Minibinder edits against a RelE/ParE family toxin

The site on this type II toxin-antitoxin system RelE/ParE family toxin, from Actinomycetes, sets a strongly acidic helical surface beside a small hydrophobic loop. A binder has to cover the nonpolar side chains while leaving the nearby carboxylates with either water or a polar partner.

Target sequence: MERREHPEARDELREAAYWYDDREPGLGEDFYDAIDEAIARISDWPRSAPMFPDWVDSPTVRSMAVPVFPYRVLYYLADTSFVILAYAHERRKPRYWQDRLDR

Starting 64-residue minibinder: MKMEPVIKTIPIEDGLYITFILYRNRKGKYRLLVFLDEDGTPELISYKKIPEEVFERLKEKFEQ

At the start, binder residues P5, I21, F35 and P42 cover the target loop at V68 and P70, while binder Y23, N25, R26 and K27 face the target's E29, D30 and D33. All structures and binding effects described here are computed, not measured. Each candidate is made from the baseline, meaning the best design so far, and is compared with it. Edits always refer to the binder.

(1) Y23->H makes the modelled interaction much weaker. In strand 3, Y23 hydrogen-bonds to target D30 and lies against both D30 and V68. The histidine variant cannot be placed reliably on the target, so its contacts are unknown. The shorter side chain may be unable to reach the carboxylate while also covering the valine. Tyrosine stays.

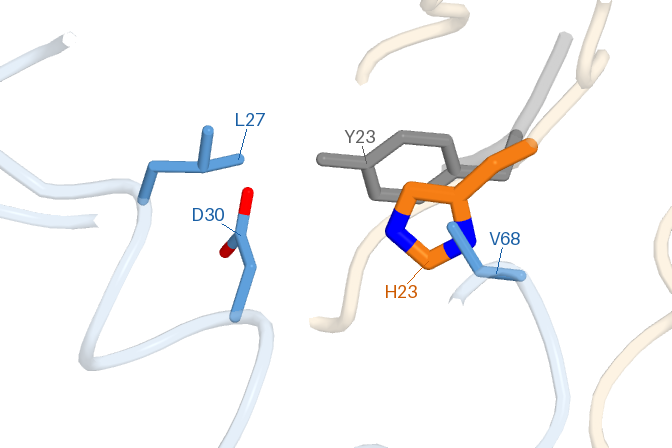
Y23->H beside target L27, D30 and V68, with the old side chain in gray, the new one in orange and target residues in blue. Only one of the repeated predictions is pictured each time, with dashes for its possible hydrogen bonds; the description keeps to bonds found in a majority of the models.

(2) With I21->M, R31->L and Y47->I, predicted affinity decreases sharply. In the baseline, I21 rests on target V68, R31 in strand 4 grazes target D30, and Y47 in strand 5 leans on target E24. No dependable bound arrangement emerges. Removing a positive charge near the acidic surface could be costly, but the edits cannot be separated, and all are discarded.

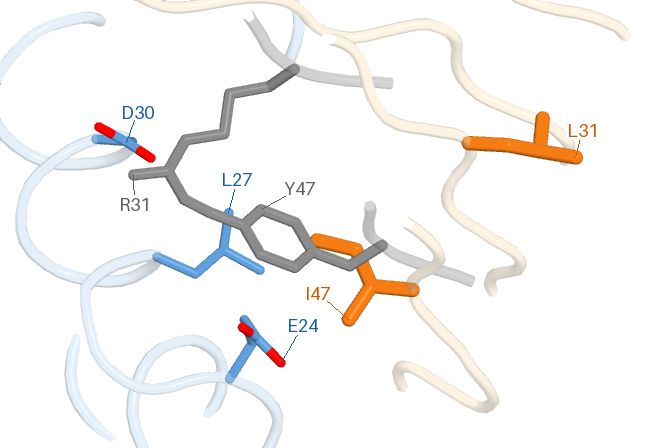
Y47->I and R31->L with target E24, L27 and D30.

(3) The combination K2->Y, R26->G and Y47->R is predicted to destabilize the complex greatly. It replaces a lysine at the fringe of target E37, a loop arginine that forms a salt bridge with target D33, and the ring against target E24. The new geometry is uncertain, although glycine cannot keep that bridge and may loosen the loop. The baseline is unchanged.

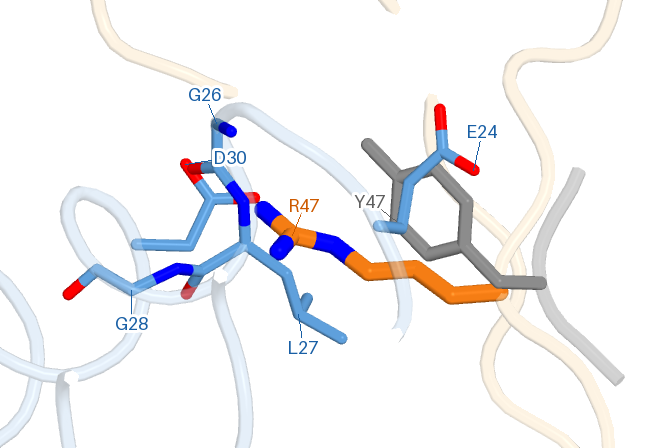
Y47->R overlaid on the baseline pose, near target E24, L27 and D30.

(4) After R26->E and L44->Y, predicted affinity is far lower. The first edit reverses the charge facing target D33, and the second enlarges a strand 5 side chain that touches target Y20. Repulsion and crowding are both plausible, but there is no trustworthy model of the complex to distinguish them. Neither edit is kept.

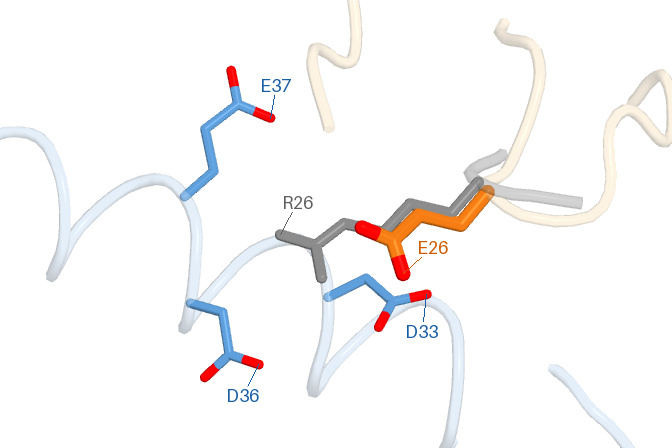
R26->E with target D33, D36 and E37.

(5) L33->M and Y47->I leave predicted affinity about the same. In strand 4, methionine settles against target V68 and F69, which leucine only skims. Isoleucine keeps the contact with target E24 and adds L27, while binder M3 shifts from target D30 to D33. The added nonpolar contact brings no clear benefit, so the baseline stands. Tolerance of Y47->I here suggests that the other edits account for the loss in candidate 2.

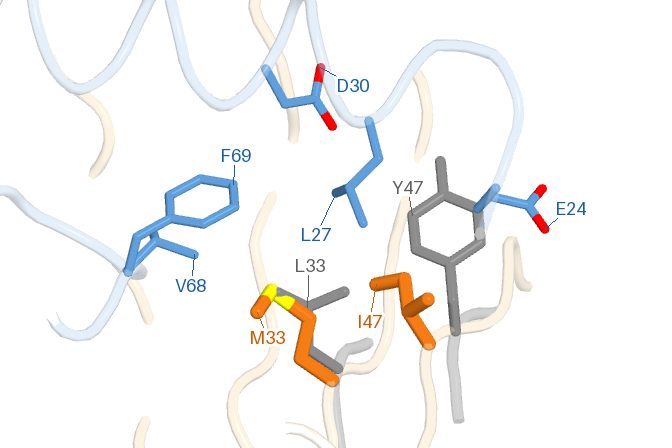
Y47->I and L33->M with target E24, L27, D30, V68 and F69.

(6) With M3->I, R26->L and P42->I, predicted affinity increases. Binder I3 keeps the backbone hydrogen bond to target E37 and the contacts with A34 and E37, but exchanges D30 and V68 for D33. L26 touches target D33 without the former salt bridge, and I42 takes over proline's contact with target P70. Elsewhere, binder L33 meets target F69 and binder K49 pairs with target E24. A better fit may outweigh the lost bridge, though no single edit can be credited. All three enter the baseline.

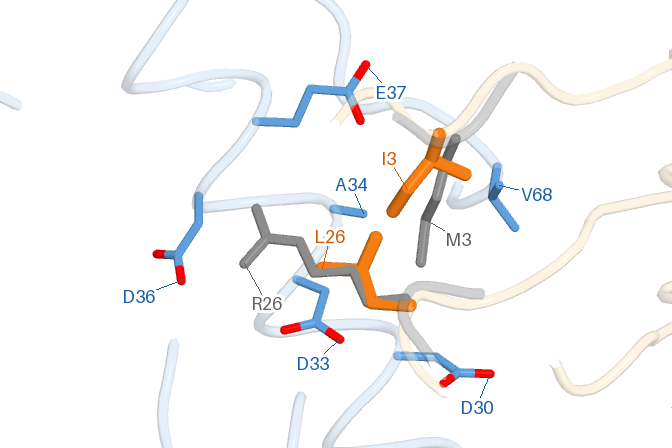
M3->I and R26->L with target D30, D33, A34, E37 and V68.

(7) F20->P, F35->Y and S46->A make the modelled interaction stronger. In strand 4, Y35 preserves the ring contact with target P70 and adds a hydrogen bond to the backbone of target V68. Binder positions 20 and 46 have no persistent target contact before or after. Binder R31 loses packing against target D30, L44 loses target W19, and K49 loses its bridge to target E24. The new hydroxyl is an attractive explanation, but it is not tested alone. All three edits are carried forward.

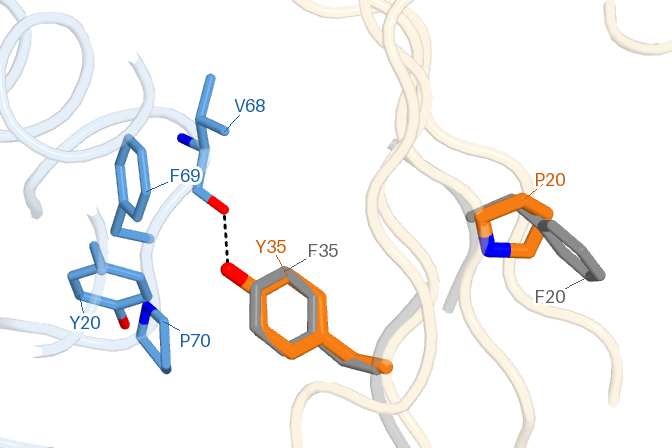
F35->Y and F20->P with target Y20, V68, F69 and P70.

(8) R31->A with Y47->H lowers predicted affinity greatly. In the current baseline, R31 forms salt bridges with target E24 and D30 and hydrogen-bonds to the backbone of P25, while Y47 lies along target R23 and E24. The candidate has no well-defined binding mode. Alanine can replace none of the arginine's polar bonds, a likely cost, although histidine may contribute. Both edits are dropped.

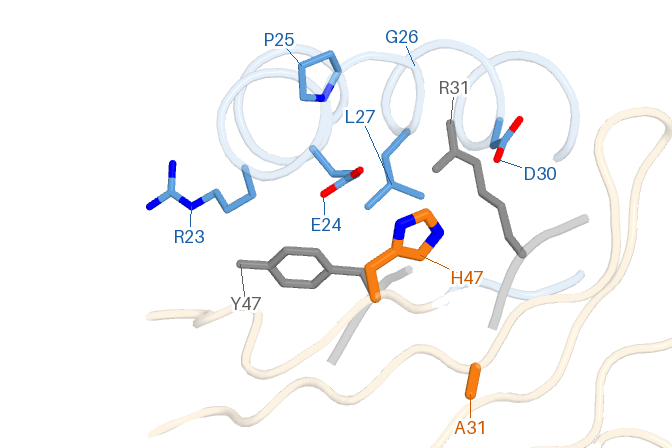
Y47->H and R31->A with target R23, E24, P25 and D30.

(9) With K27->L, R31->E and L44->F, the modelled interaction gets far weaker. The edits remove a salt bridge to target E29, put an acid where arginine links target E24 and D30, and enlarge the residue against target Y20. The resulting placement is unreliable, but charge repulsion is a reasonable inference. The baseline is retained.

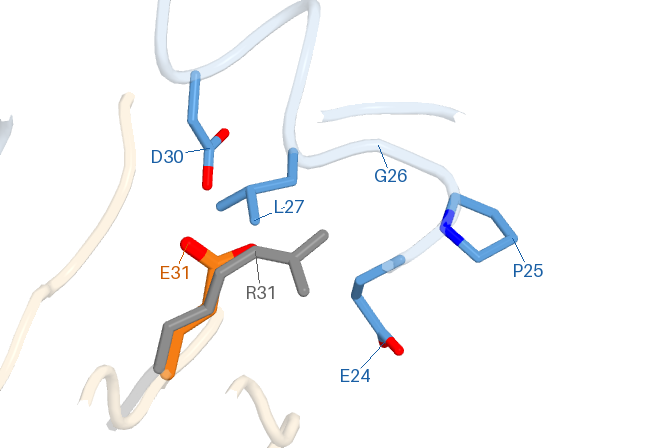
R31->E overlaid on the baseline pose, near target E24, P25 and D30.

(10) I21->D, N25->V and L33->I are predicted to destabilize the complex severely. Beforehand, I21 covers target V68, N25 hydrogen-bonds to target D30, and L33 contacts target L27 and F69. New contacts cannot be assigned. A charge against the hydrophobic loop, a missing amide and altered branching could each do harm, and none of the edits is adopted.

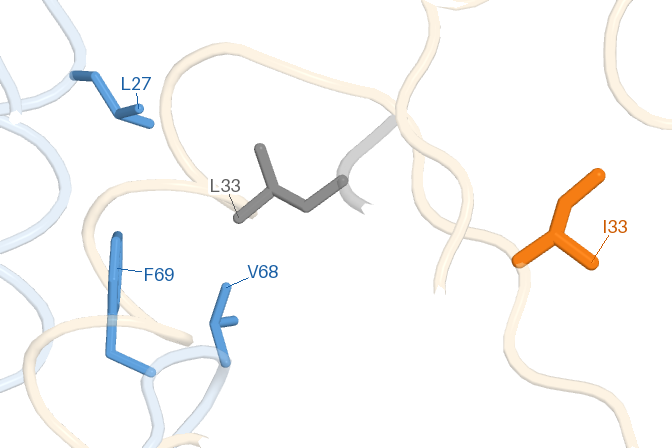
L33->I overlaid on the baseline pose, near target L27, V68 and F69.

(11) For L26->M, I42->A and K49->E, predicted affinity is much lower. M26 still touches target D33, but A42 loses target P70 and only brushes H89 and R91. E49, like the lysine before it, makes marginal contact with target E24. Binder M1 gains contact with target D33, and binder K27 loses packing against target E29. Uncovering the proline and adding negative charge near an acid may both matter. The candidate is set aside.

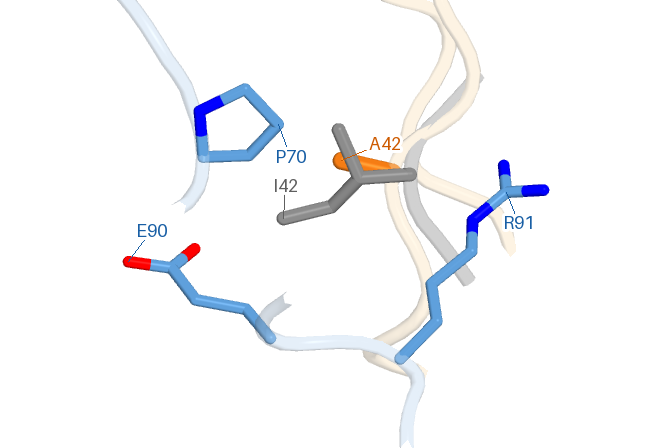
I42->A with target P70, E90 and R91.

(12) Y23->F alone causes a large decrease in predicted affinity. Phenylalanine retains the ring that lies against target D30 and V68, but lacks the hydroxyl that bonds to D30. Although no reliable complex is obtained, so small a chemical change points to that hydrogen bond as important. Y23 remains.

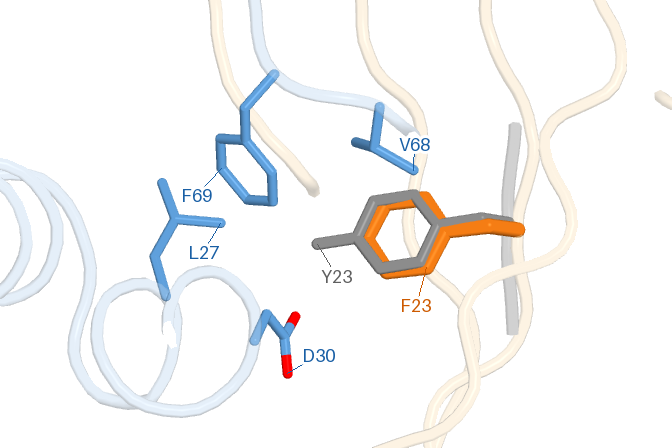
Y23->F overlaid on the baseline pose, near target L27, D30, V68 and F69.

(13) Y47->A alone is predicted to stabilize the complex. Alanine keeps the contact with target E24 and gives up the one with R23. Binder L44 gains a backbone hydrogen bond to target R23, while binder K27 loses packing against target E29 but retains its salt bridge. Removing the bulky ring may let strand 5 settle closer to the target. A47 joins the baseline.

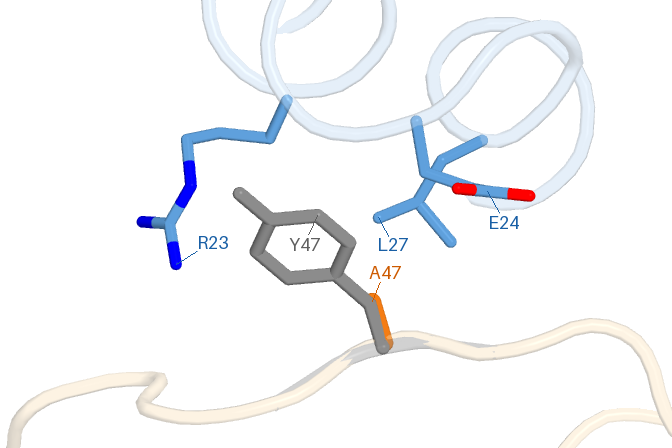
Y47->A with target R23, E24 and L27.

(14) K2->Y, N25->R and K27->Y make the modelled interaction much weaker. They replace a contact with target E37, a hydrogen-bond partner of target D30 and a salt bridge to target E29, and the bound arrangement becomes uncertain. Arginine complements an acid in charge but may be too long here, and losing the lysines could also count. None is kept.

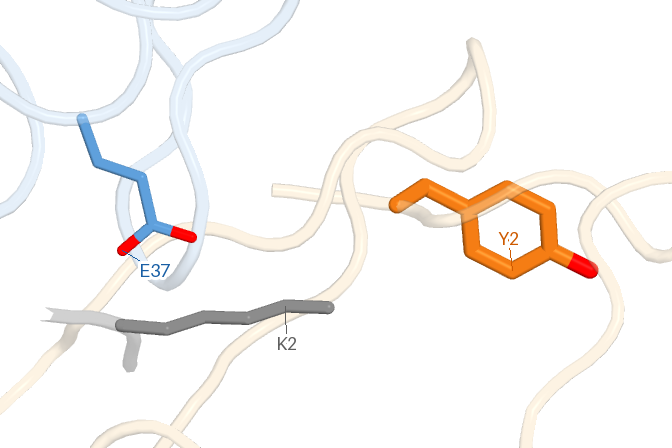
K2->Y overlaid on the baseline pose, near target E37.

(15) After Y17->F, L26->A and I42->P, predicted affinity is essentially unchanged. Binder position 17 has no lasting target contact either way, A26 nearly loses touch with target D33, and P42 covers target P70 as isoleucine does. This suggests that position 26 needs little bulk and that either residue serves at 42, in keeping with a role for the P70 contact lost in candidate 11. The baseline stays as it is.

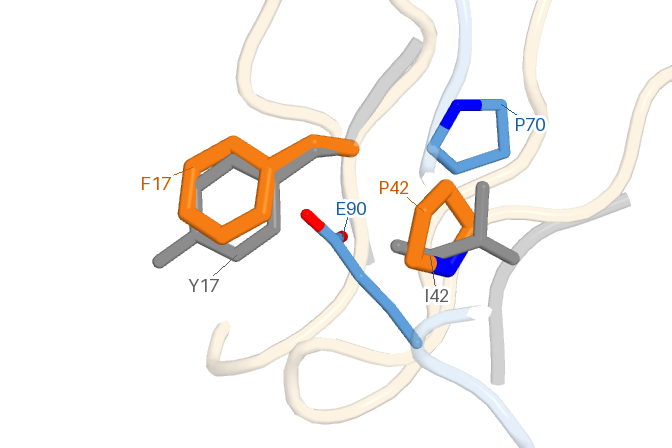
I42->P and Y17->F with target P70 and E90.

(16) Y23->F, now made on the baseline containing A47, again gives far lower predicted affinity. The hydroxyl directed at target D30 is absent, and the binder finds no dependable position. The adjustment in strand 5 apparently cannot make up for that bond, and tyrosine is retained.

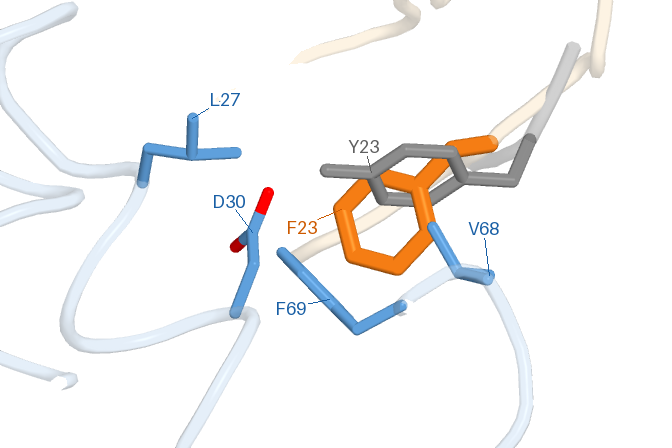
Y23->F overlaid on the baseline pose, with target L27, D30, V68 and F69.

(17) With G15->N and K61->E, predicted affinity is higher. Neither binder position, 15 in a loop or 61 in the helix, contacts the target consistently before or after. Binder G40 gains a backbone hydrogen bond to target R91, while the one between binder L44 and target R23 disappears. These contacts do not clearly explain the gain, which may be indirect. Both edits are kept.

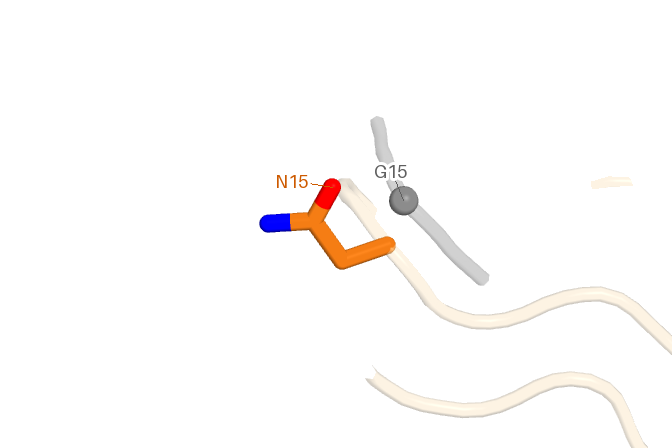
G15->N, with no target residue close enough to be drawn.

Candidate 17 is the best design overall, with far higher predicted affinity than the start and a confidently modelled interface. It carries M3->I, G15->N, F20->P, R26->L, F35->Y, P42->I, S46->A, Y47->A and K61->E.

Final sequence: MKIEPVIKTIPIEDNLYITPILYRNLKGKYRLLVYLDEDGTIELIAAKKIPEEVFERLKEEFEQ

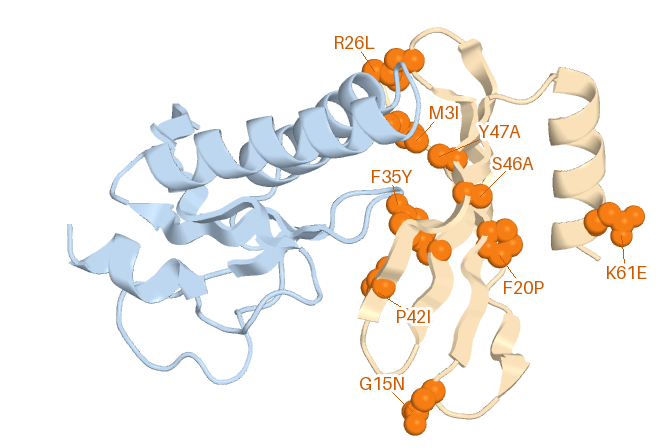
The whole final complex, with the target in pale blue, the binder in pale orange and side chains that differ from the start as orange spheres.

Against the acidic surface, the predictions favor well-placed hydrogen-bond donors and positive charges. The clearest case is binder Y23, which bonds to target D30 while covering V68, and for which neither phenylalanine nor histidine substitutes. Around it, binder N25 bonds to target D30, R31 bridges target E24 and D30, and K27 pairs with target E29, although the evidence for these comes from combined edits. Not every salt bridge is needed, since leucine serves at binder position 26.

Over the hydrophobic patch, the predictions favor nonpolar cover: binder I21 on target V68, leucine or methionine at 33, and isoleucine or proline at 42 on target P70. Binder Y35 adds a hydrogen bond to the target backbone. At the edges, the best model places binder I3 on target A34, L44 on target W19 and Y20, and D37 in a salt bridge with target R91, and alanine is preferred to tyrosine at binder position 47. The predictions argue most directly against removing the Y23 hydroxyl. Less directly, they argue against facing the target's carboxylates or V68 with acids, stripping the polar groups from binder positions 25, 27 and 31, and leaving target P70 short of cover.